# Shaping a nanobody against methionine–tRNA ligase

The target is a bacterial methionine–tRNA ligase, the enzyme that loads methionine onto its tRNA. The sequence used here may represent just one domain.

Target sequence: MINFDEFQRVNLRVVKIIEAERVEDSDKLVKLIVDLGNEKRQIVAGIGKKYEPNQLINKEIVIIANLEPREIMGLESQGMLLAAKNQNNQPVLIVPDEEVSPGEKIS

The binder is a 118-residue nanobody, starting from: EVQLQASGGGLVQPGGSLRLSCAASGIPFGKYDMSWYRQAPGKQREVVATIRDYGTTYYQDSVEGRFTISRDMAKNTVYLQMNSLKPEDTAVYFCNAEPLYFKEPDYWGQGTQVTVSS

Co-folded model of the target and the binder:
């Protein structure tokens, strides 16, 4: 169990995907450039077996924006997108119910 | 290092039963979704049963009611009890451990052959 102060430290944001491409030598990793409104970031995510890069352009998604950056297959990832898992163990992106400005905070 | 050791395959007559086991080492077992997949000759590998880290189970429609996935947290082992086996269940069965986050790699055991012959 976590308290409310612990939860409030998690910085969740809506972002818009502006570029997407597959990572070489990986069948699931996709490199994304996302717009947070005041900056752009690179996210590396394991959603490529479910989503083609062209399906992702202009899609709004949810990320945790204050994770420590990590290197994944030689690429820097500055945050992590949120996804659920369907009954076939495939990722299902978490998205806003309607379009909002890139970078909006989630509460 | 992560290792998944699958066992329990074999030859069985239609209507028979087998119990597959997958012992896991090198991972905190309760932080992974565990699944059994199968691959028949000339077909794509498909998920058969999953147990989420929080205990919920899912089954492919063709095996629901006949197969049961379970786990023993103390032994870091996941099981697939297969009852009422049919020839169409013939396949190589693989266990899989997937961490909660898709950016992380998942892990596969070596396959174990299940053959149901009439």
């Amino acid at each position: 169990m976590i308290n409310f102060d612990e939860f409030q430290r998690v910085n969740l944001r809506v972002v818009k995907i502006i570029e997407a491409e597959r990572v070489e030598d990986s069948d699931k990793l996709v490199k994304l450039i996302v717009d947070l409104g005041n900056e752009k970031r690179q996210i590396v995510a394991g959603i490529g077996k479910k989503y083609e890069p062209n399906q992702l352009i202009n899609k709004e998604i949810v990320i945790i924006a204050n994770l420590e950056p990590r290197e994944i297959m030689g690429l820097e990832s500055q945050g992590m997108l949120l996804a659920a898992k369907n009954q076939n163990n495939q990722p299902v992106l978490i998205v806003p119910d309607e379009e909002v400005s890139p970078g909006e905070k989630i509460s | 290092e992560v290792q998944l050791q699958a066992s329990g395959g074999g030859l069985v007559q239609p209507g028979g039963s087998l119990r597959l086991s997958c012992a896991a080492s090198g991972i905190p077992f309760g932080k992974y979704d565990m699944s059994w997949y199968r691959q028949a000759p000339g077909k794509q590998r498909e998920v058969v049963a999953t147990i989420r880290d929080y205990g919920t189970t899912y089954y492919q429609d063709s095996v629901e009611g006949r197969f049961t996935i379970s786990r023993d947290m103390a032994k870091n082992t996941v099981y697939l009890q297969m009852n009422s086996l049919k020839p169409e269940d013939t396949a190589v069965y693989f266990c899989n451990a997937e961490p909660l986050y898709f950016k992380e790699p998942d892990y596969w055991g070596q396959g174990t052959q299940v053959t149901v012959s009439s």

The site spans strands and loops of the target, including Lys28, Arg70, Ile72, Met80 and the stretch from Ala83 to Pro91. Numbering runs sequentially along each chain, without an antibody scheme. Every structure and outcome here is a model's prediction, untested in the lab.

In each round, a script edits the best nanobody so far, called the template, and the variant is compared with it.

## The contacts around the target's 85–89 stretch

Does S35V+Y58F+Y101H help, hurt or make no difference? The binder's Ser35 hydrogen-bonds to target Asn89, while Tyr58 rests on target Gln87 and Tyr101 on target Met80. It is predicted to hurt, and no convincing pose emerges. Valine cannot replace serine's hydrogen bond, though any of the edits could be responsible.

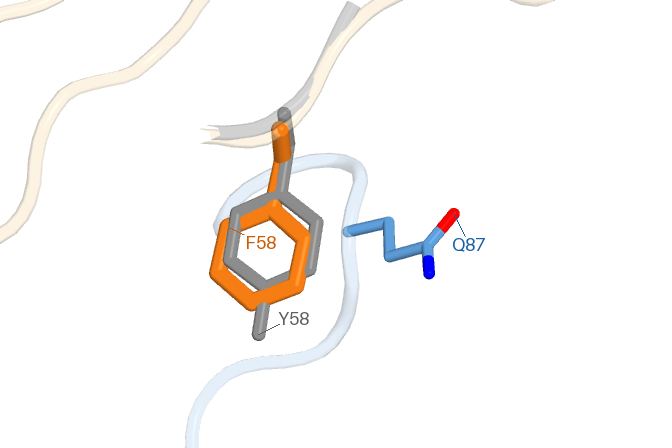
Y58F beside Gln87, with the old side chain gray, the new one orange and target residues blue. Here and below, any dashes link polar atoms that lie close in one sampled model; the text goes by what most predictions agree on, which may be fewer bonds.

True or false: Y58T+E104K would outperform the template? Tyr58 lies against target Gln87, and Glu104's backbone bonds to target Lys28. False: it is predicted to do far worse, with no reliable placement. A new positive charge may be unwelcome near the target's Lys28 and Arg70.

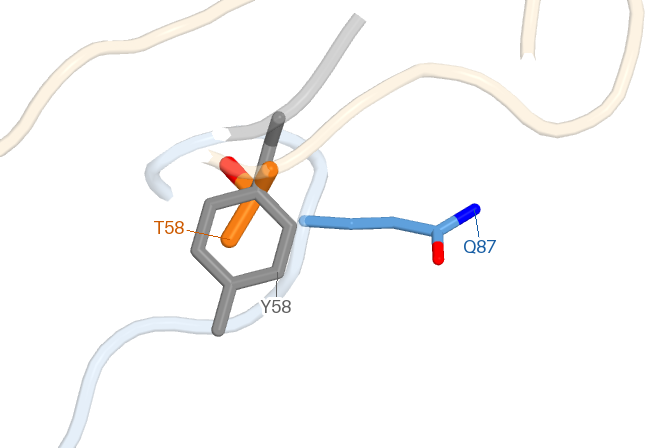
Y58T next to target Gln87.

Does R52Y+E98T bind better than the template? Arg52 leans on target Lys85 despite their shared charge and hydrogen-bonds to target Asn89 and the Asn86 backbone. Glu98 forms a salt bridge with Lys85. No, predicted binding is much weaker, and the pose is uncertain. Tyrosine probably cannot reproduce arginine's bonding pattern, and threonine offers no charge.

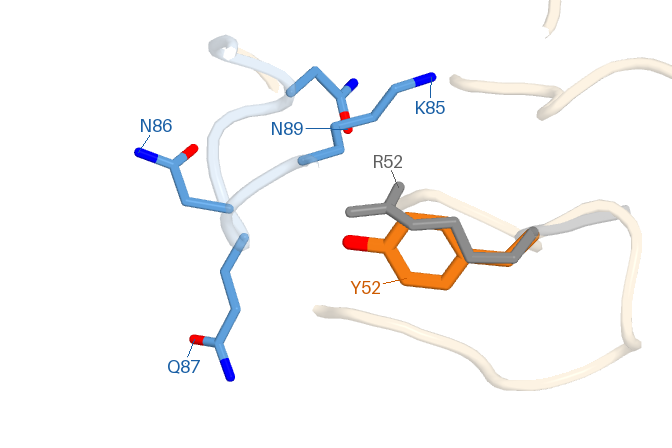
R52Y laid onto the template's pose, with target Lys85, Asn86, Gln87 and Asn89.

How does D33L+F102V change affinity? Asp33 also pairs with target Lys85. Phe102 nestles among target residues including Gly46, Ala83 and Pro91, its backbone bonded to Lys28. Predicted affinity drops sharply, without a dependable pose. Losing both a salt bridge and a large packing group is a plausible cause.

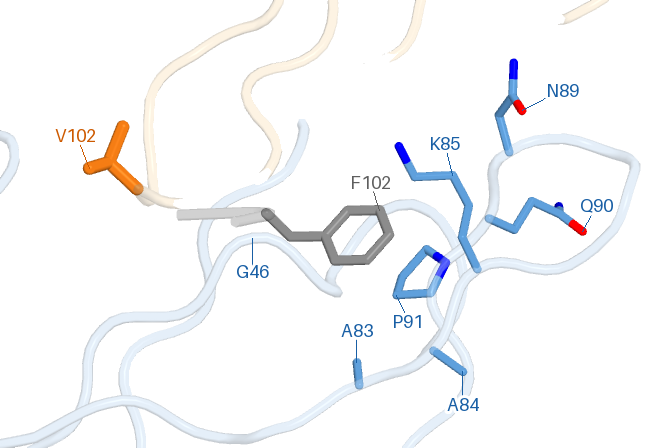
F102V laid onto the template's pose, near target Gly46, Ala83, Lys85 and Pro91.

Is S35W+Y58H+P105V helpful, harmful or neutral? Ser35 bonds to target Asn89, Tyr58 contacts Gln87, and Pro105 grazes target Lys28. The prediction is very harmful, with no clear docking position. Tryptophan may be too bulky for serine's spot, and replacing proline could loosen CDR3.

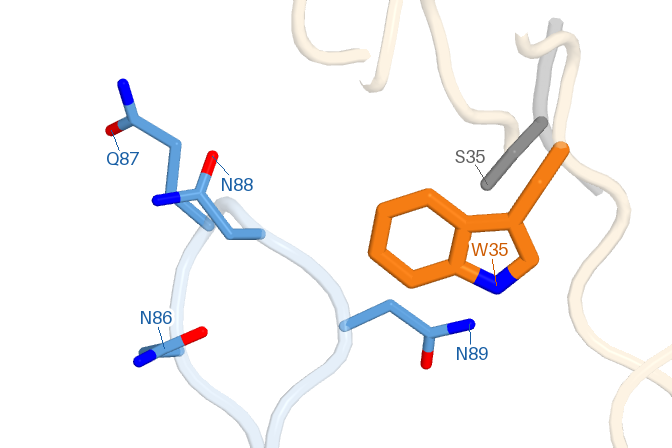
S35W beside target Asn86, Gln87, Asn88 and Asn89.

True or false: D33Y+Y58L+Y101K would beat the template? The original residues meet target Lys85, Gln87 and Met80, respectively. False: it falls far behind in the prediction and finds no trustworthy pose. Removing an acid and adding a lysine probably suits this positively charged site poorly.

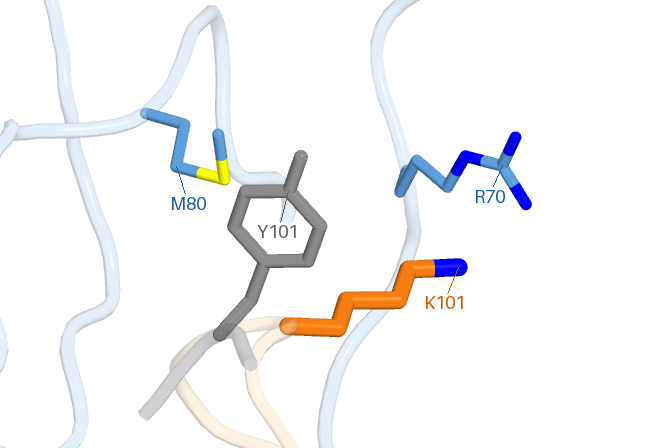
Y101K laid onto the template's pose, near target Arg70 and Met80.

Does S35H+Y58F outperform the template? Both edits remove a hydroxyl, from the serine bonded to target Asn89 and the tyrosine on target Gln87. No, it is predicted to be much worse, and its placement is unresolved. Every Ser35 replacement so far is larger, which hints at limited room, although each comes with a Tyr58 edit.

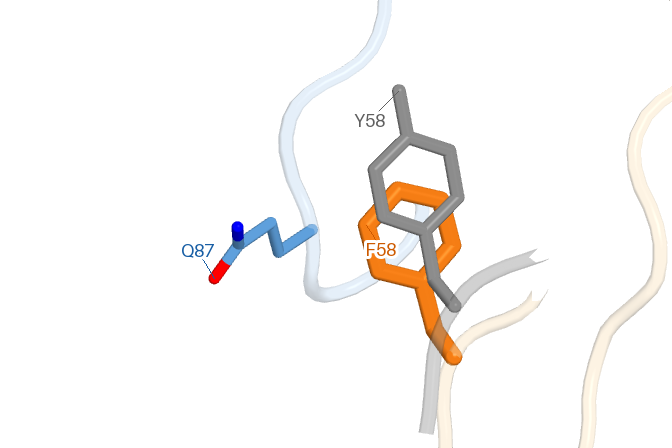
Y58F against target Gln87.

## CDR3 and the surface from target Lys28 to Arg70

How does K103P+E104D affect affinity? Lys103 lies on target Ile72 and Met80, close to positively charged Arg70, and Glu104 holds the backbone bond to target Lys28. It probably raises affinity, and this variant becomes the template. Pro103 still touches Ile72, Asp104 keeps the backbone bond and adds a salt bridge to Arg70, and the binder's Tyr101 now reaches Arg70 and Ile72. Trading repulsion for attraction likely helps, and proline may steady the loop.

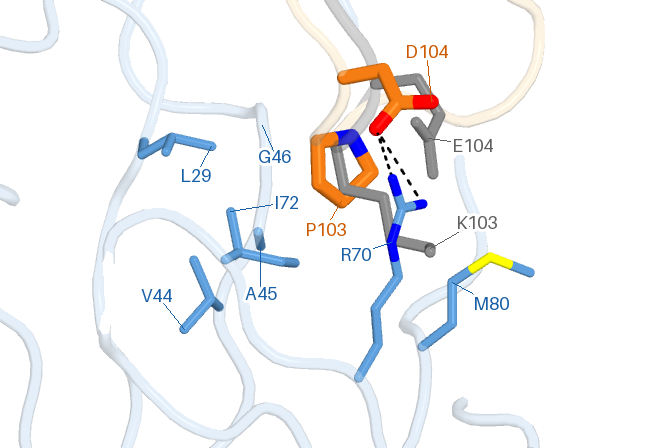
K103P+E104D, with target Leu29, Arg70, Ile72 and Met80.

Does G30Y+L100E+F102R help, hurt or change nothing? Gly30 and Leu100 have no lasting target contact. Phe102 now sits against target Ala83 and Lys85, its backbone bonded to Lys28. It is predicted to help, and all three edits carry forward. Arg102 retains the backbone bond, lies along target Gly46 and Pro91, and hydrogen-bonds to the Ala83 backbone. Its long chain and polar tip seem well matched here, though Tyr30 and Glu100 could contribute without touching the target.

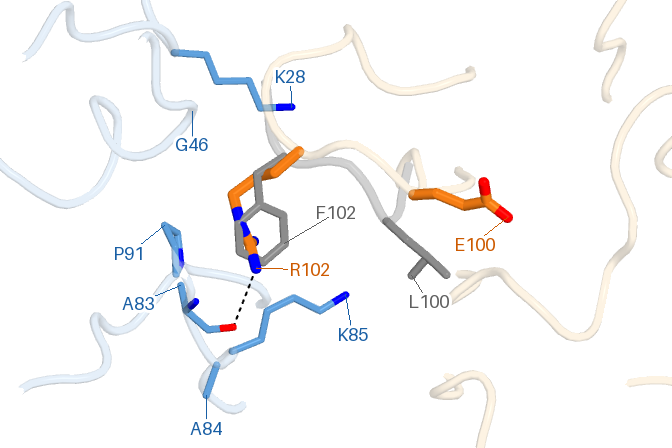
F102R+L100E, with target Lys28, Gly46, Ala83, Lys85 and Pro91.

True or false: Y58H+Y101V would improve on this template? Tyr58 contacts target Gln87, and Tyr101 covers target Arg70, Ile72 and Met80. False: predicted binding is weaker. His58 still meets Gln87, but Val101 only brushes Arg70 and Met80, suggesting that valine is too short to cover this patch.

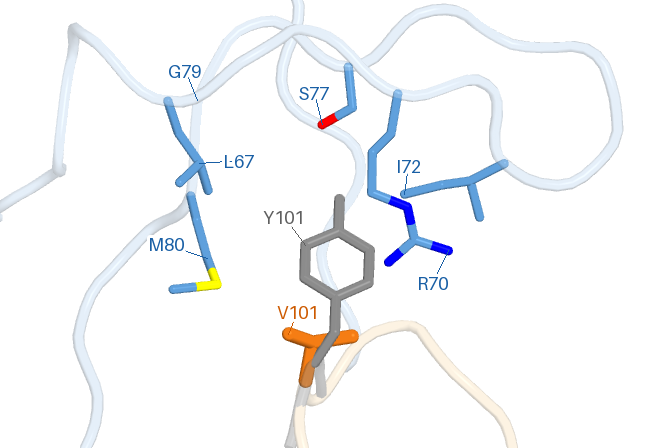
Y101V near target Arg70, Ile72 and Met80.

Does E98D+D104E bind better than the template? Glu98 lies against and pairs with target Lys85, while Asp104 bridges to target Arg70. No, it is predicted to be far weaker. Both salt bridges survive, but the shorter Asp98 no longer packs on Lys85, and the binder's Arg102 leaves target Pro91. Side-chain length may matter even when charge is conserved.

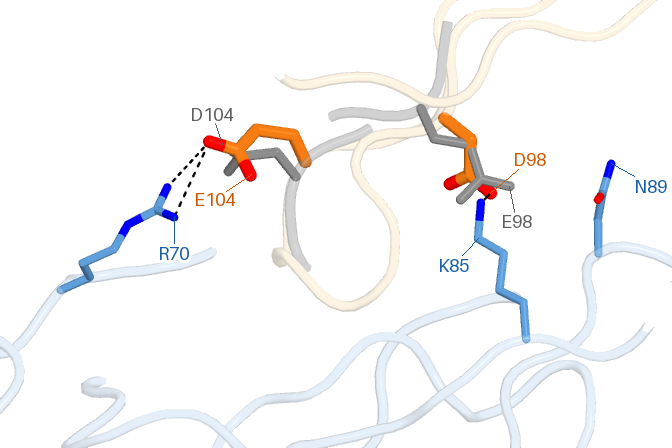
D104E+E98D, with target Arg70, Lys85 and Asn89.

What does Y101Q+R102W do to affinity? Tyr101 covers the target's Arg70 patch, and Arg102 bonds to the target's Ala83 backbone. It probably lowers affinity a great deal. Gln101 hydrogen-bonds to Arg70 and touches Met80 but loses Ile72. Trp102 contacts target Ala83, Ala84, Lys85 and Pro91 without arginine's bond to Ala83. The extra bulk apparently cannot make up for what is lost.

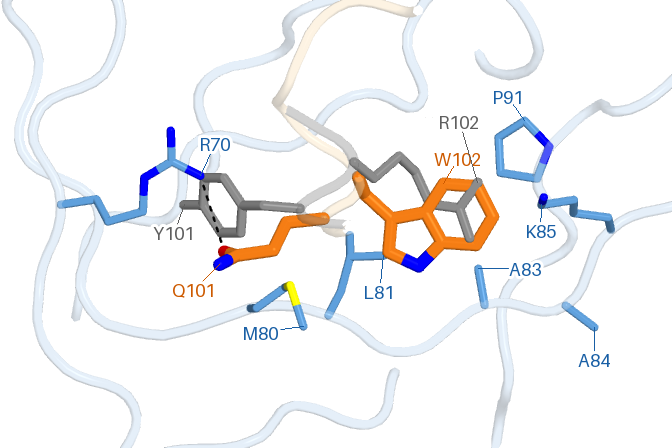
R102W+Y101Q, with target Arg70, Met80, Ala83, Lys85 and Pro91.

## Target Gln87 and the CDR3 contacts

Is Y58T+D104E a gain, a loss or neutral? Tyr58 rests on target Gln87, and Asp104 engages target Arg70 and Lys28. The prediction is roughly neutral, so the template stays. Glu104 preserves both interactions. Thr58 lets go of Gln87, but the backbone of the binder's Tyr59 bonds to it instead.

Since both edits are tolerated here, suspicion shifts to their earlier partners, E104K and E98D. Glu98 also loses its packing on target Lys85 in this variant, however, so that contact alone cannot explain the drop with E98D+D104E.

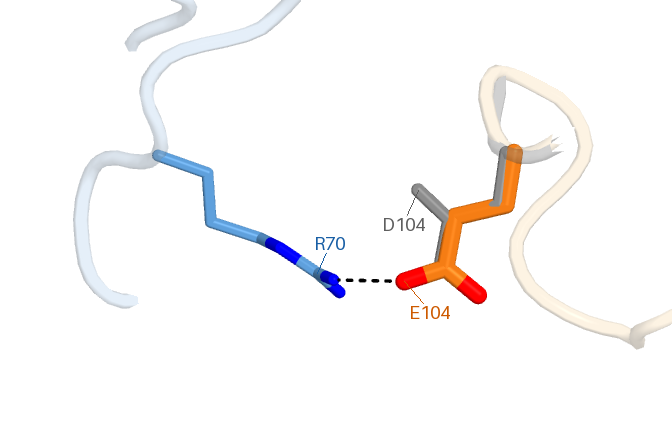
D104E beside target Arg70.

True or false: Y58K+R102K would outperform the template? Tyr58 touches target Gln87, while Arg102 reaches target Gly46, Ala83 and Pro91. False: it is expected to bind far less well. Lys58 has no stable contact, and Lys102 loses those partners and sits near the like-charged target Lys85. The binder's Arg52 also loses its hydrogen bonds. Positive charge alone seems a poor substitute for arginine's broad, bond-donating tip.

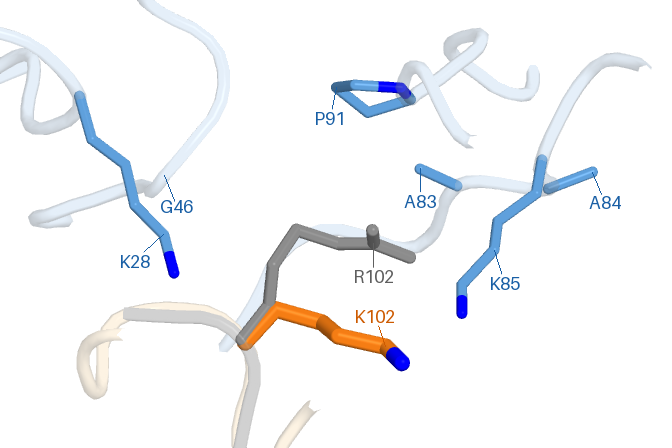
R102K among target Lys28, Gly46, Ala83, Lys85 and Pro91.

Does Y58N+Y101E beat the template? These tyrosines lie on target Gln87 and on the target's Arg70, Ile72 and Met80 patch. No, the modelled binding is weaker. Asn58 only skims Gln87, and Glu101 gains a salt bridge with Arg70 but gives up the packing. Covering the patch seems more valuable than another charge pair.

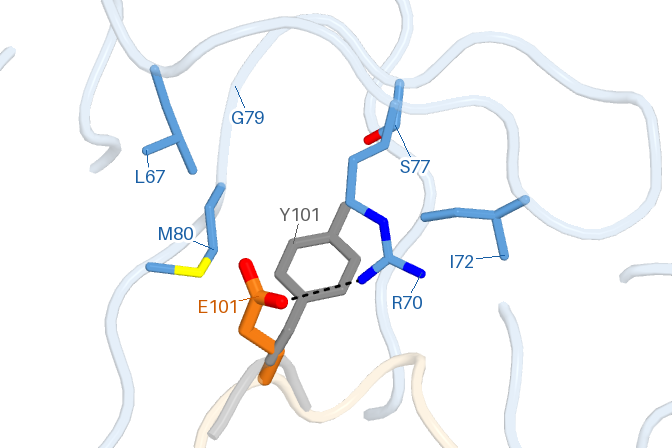
Y101E near target Arg70, Ile72 and Met80.

## Around the target's lysines and Ile72

How does D33G+D106R change affinity? Asp33 forms a salt bridge with target Lys85, and in this template Asp106 forms one with target Lys28. Predicted affinity falls steeply. Gly33 makes no steady contact, and Arg106 lands near target Lys49. Exchanging these attractions for a repulsion is the likely cost.

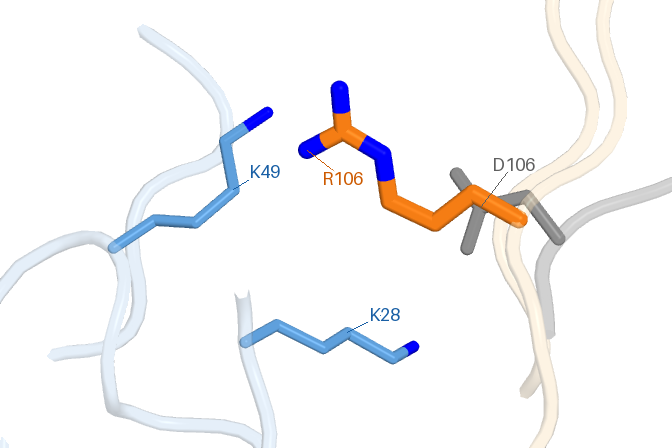
D106R, with target Lys28 and Lys49.

Does Y58N+P103L help, hurt or leave things level? Tyr58 meets target Gln87, and Pro103 meets target Ile72. It is predicted to hurt badly. Asn58 disengages, while Leu103 touches target Leu29 and Ala45 as well as Ile72. Yet the binder's Tyr101 loses Ile72 and its Arg102 loses target Pro91, so leucine may gain its contacts by disturbing the loop.

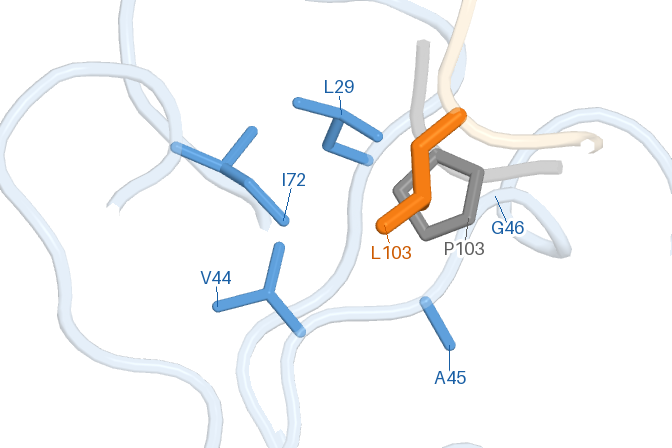
P103L among target Leu29, Val44, Ala45, Gly46 and Ile72.

True or false: R52S+D106I would outdo the template? Arg52 bonds to target Asn89 and the Asn86 backbone, and Asp106 pairs with target Lys28. False: the prediction is far worse, with no credible pose. Serine probably cannot reach arginine's partners, and isoleucine cannot form a salt bridge.

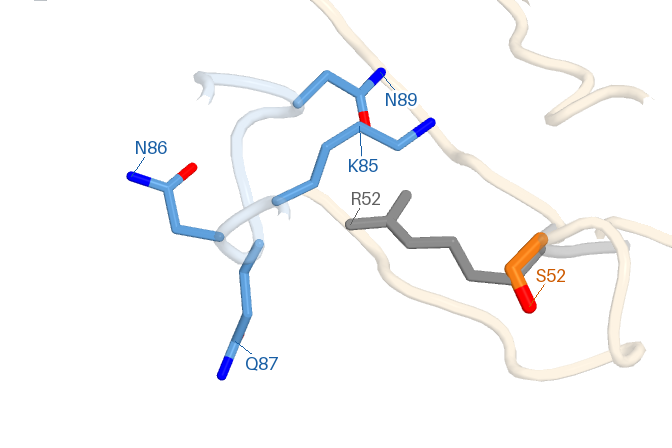
R52S laid onto the template's pose, with target Lys85, Asn86, Gln87 and Asn89.

## The periphery of CDR1 and CDR2

Does F29I+D53T outperform the template? Neither Phe29 nor Asp53 keeps a steady contact with the target. Yes, it is predicted to bind better, and it becomes the template. Ile29 and Thr53 also stay clear of the target, so the contacts do not explain the gain.

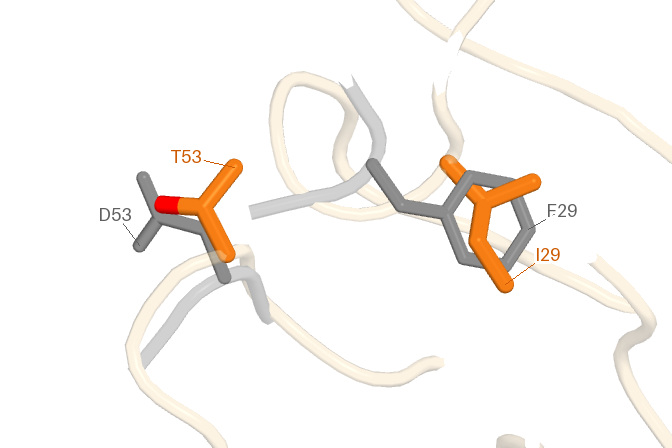
F29I+D53T, with no target residue close enough to be drawn.

## What this target wants from a binder

The best design carries F29I+G30Y+D53T+L100E+F102R+K103P+E104D. It is predicted to bind far better than the starting nanobody, with moderate confidence in its interface.

Final sequence: EVQLQASGGGLVQPGGSLRLSCAASGIPIYKYDMSWYRQAPGKQREVVATIRTYGTTYYQDSVEGRFTISRDMAKNTVYLQMNSLKPEDTAVYFCNAEPEYRPDPDYWGQGTQVTVSS

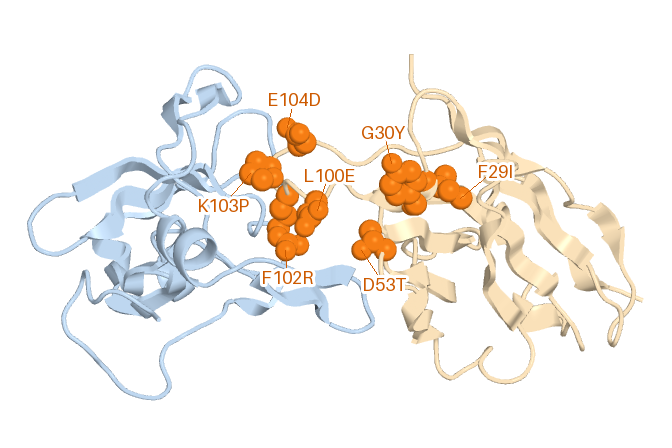
The final complex, with the target pale blue, the binder pale orange and side chains that differ from the start as orange spheres.

Because the edits come in groups, each position's role is an inference. The predictions favor binder acids facing the target's positive charges: Asp33 and Glu98 at Lys85, Asp106 at Lys28, and either aspartate or glutamate at 104 for Arg70. They also favor a small, polar Ser35 and a long Arg52 bonding to the target's 86–89 stretch. The binder's Tyr37 and Val47 contact that stretch too, but are never varied.

In CDR3, the preferred combination is a broad aromatic at 101 over target Arg70, Ile72 and Met80, arginine at 102 reaching the target's Ala83 backbone, and a compact proline at 103 against Ile72. Binder position 58 appears more negotiable, at least for threonine.

The predictions argue against removing those acids, shortening Glu98, enlarging Ser35, replacing Arg52, or placing lysine at binder positions 101 to 104. They also discourage adding bulk or a new charge pair at the expense of the packing and hydrogen bonds that CDR3 already makes.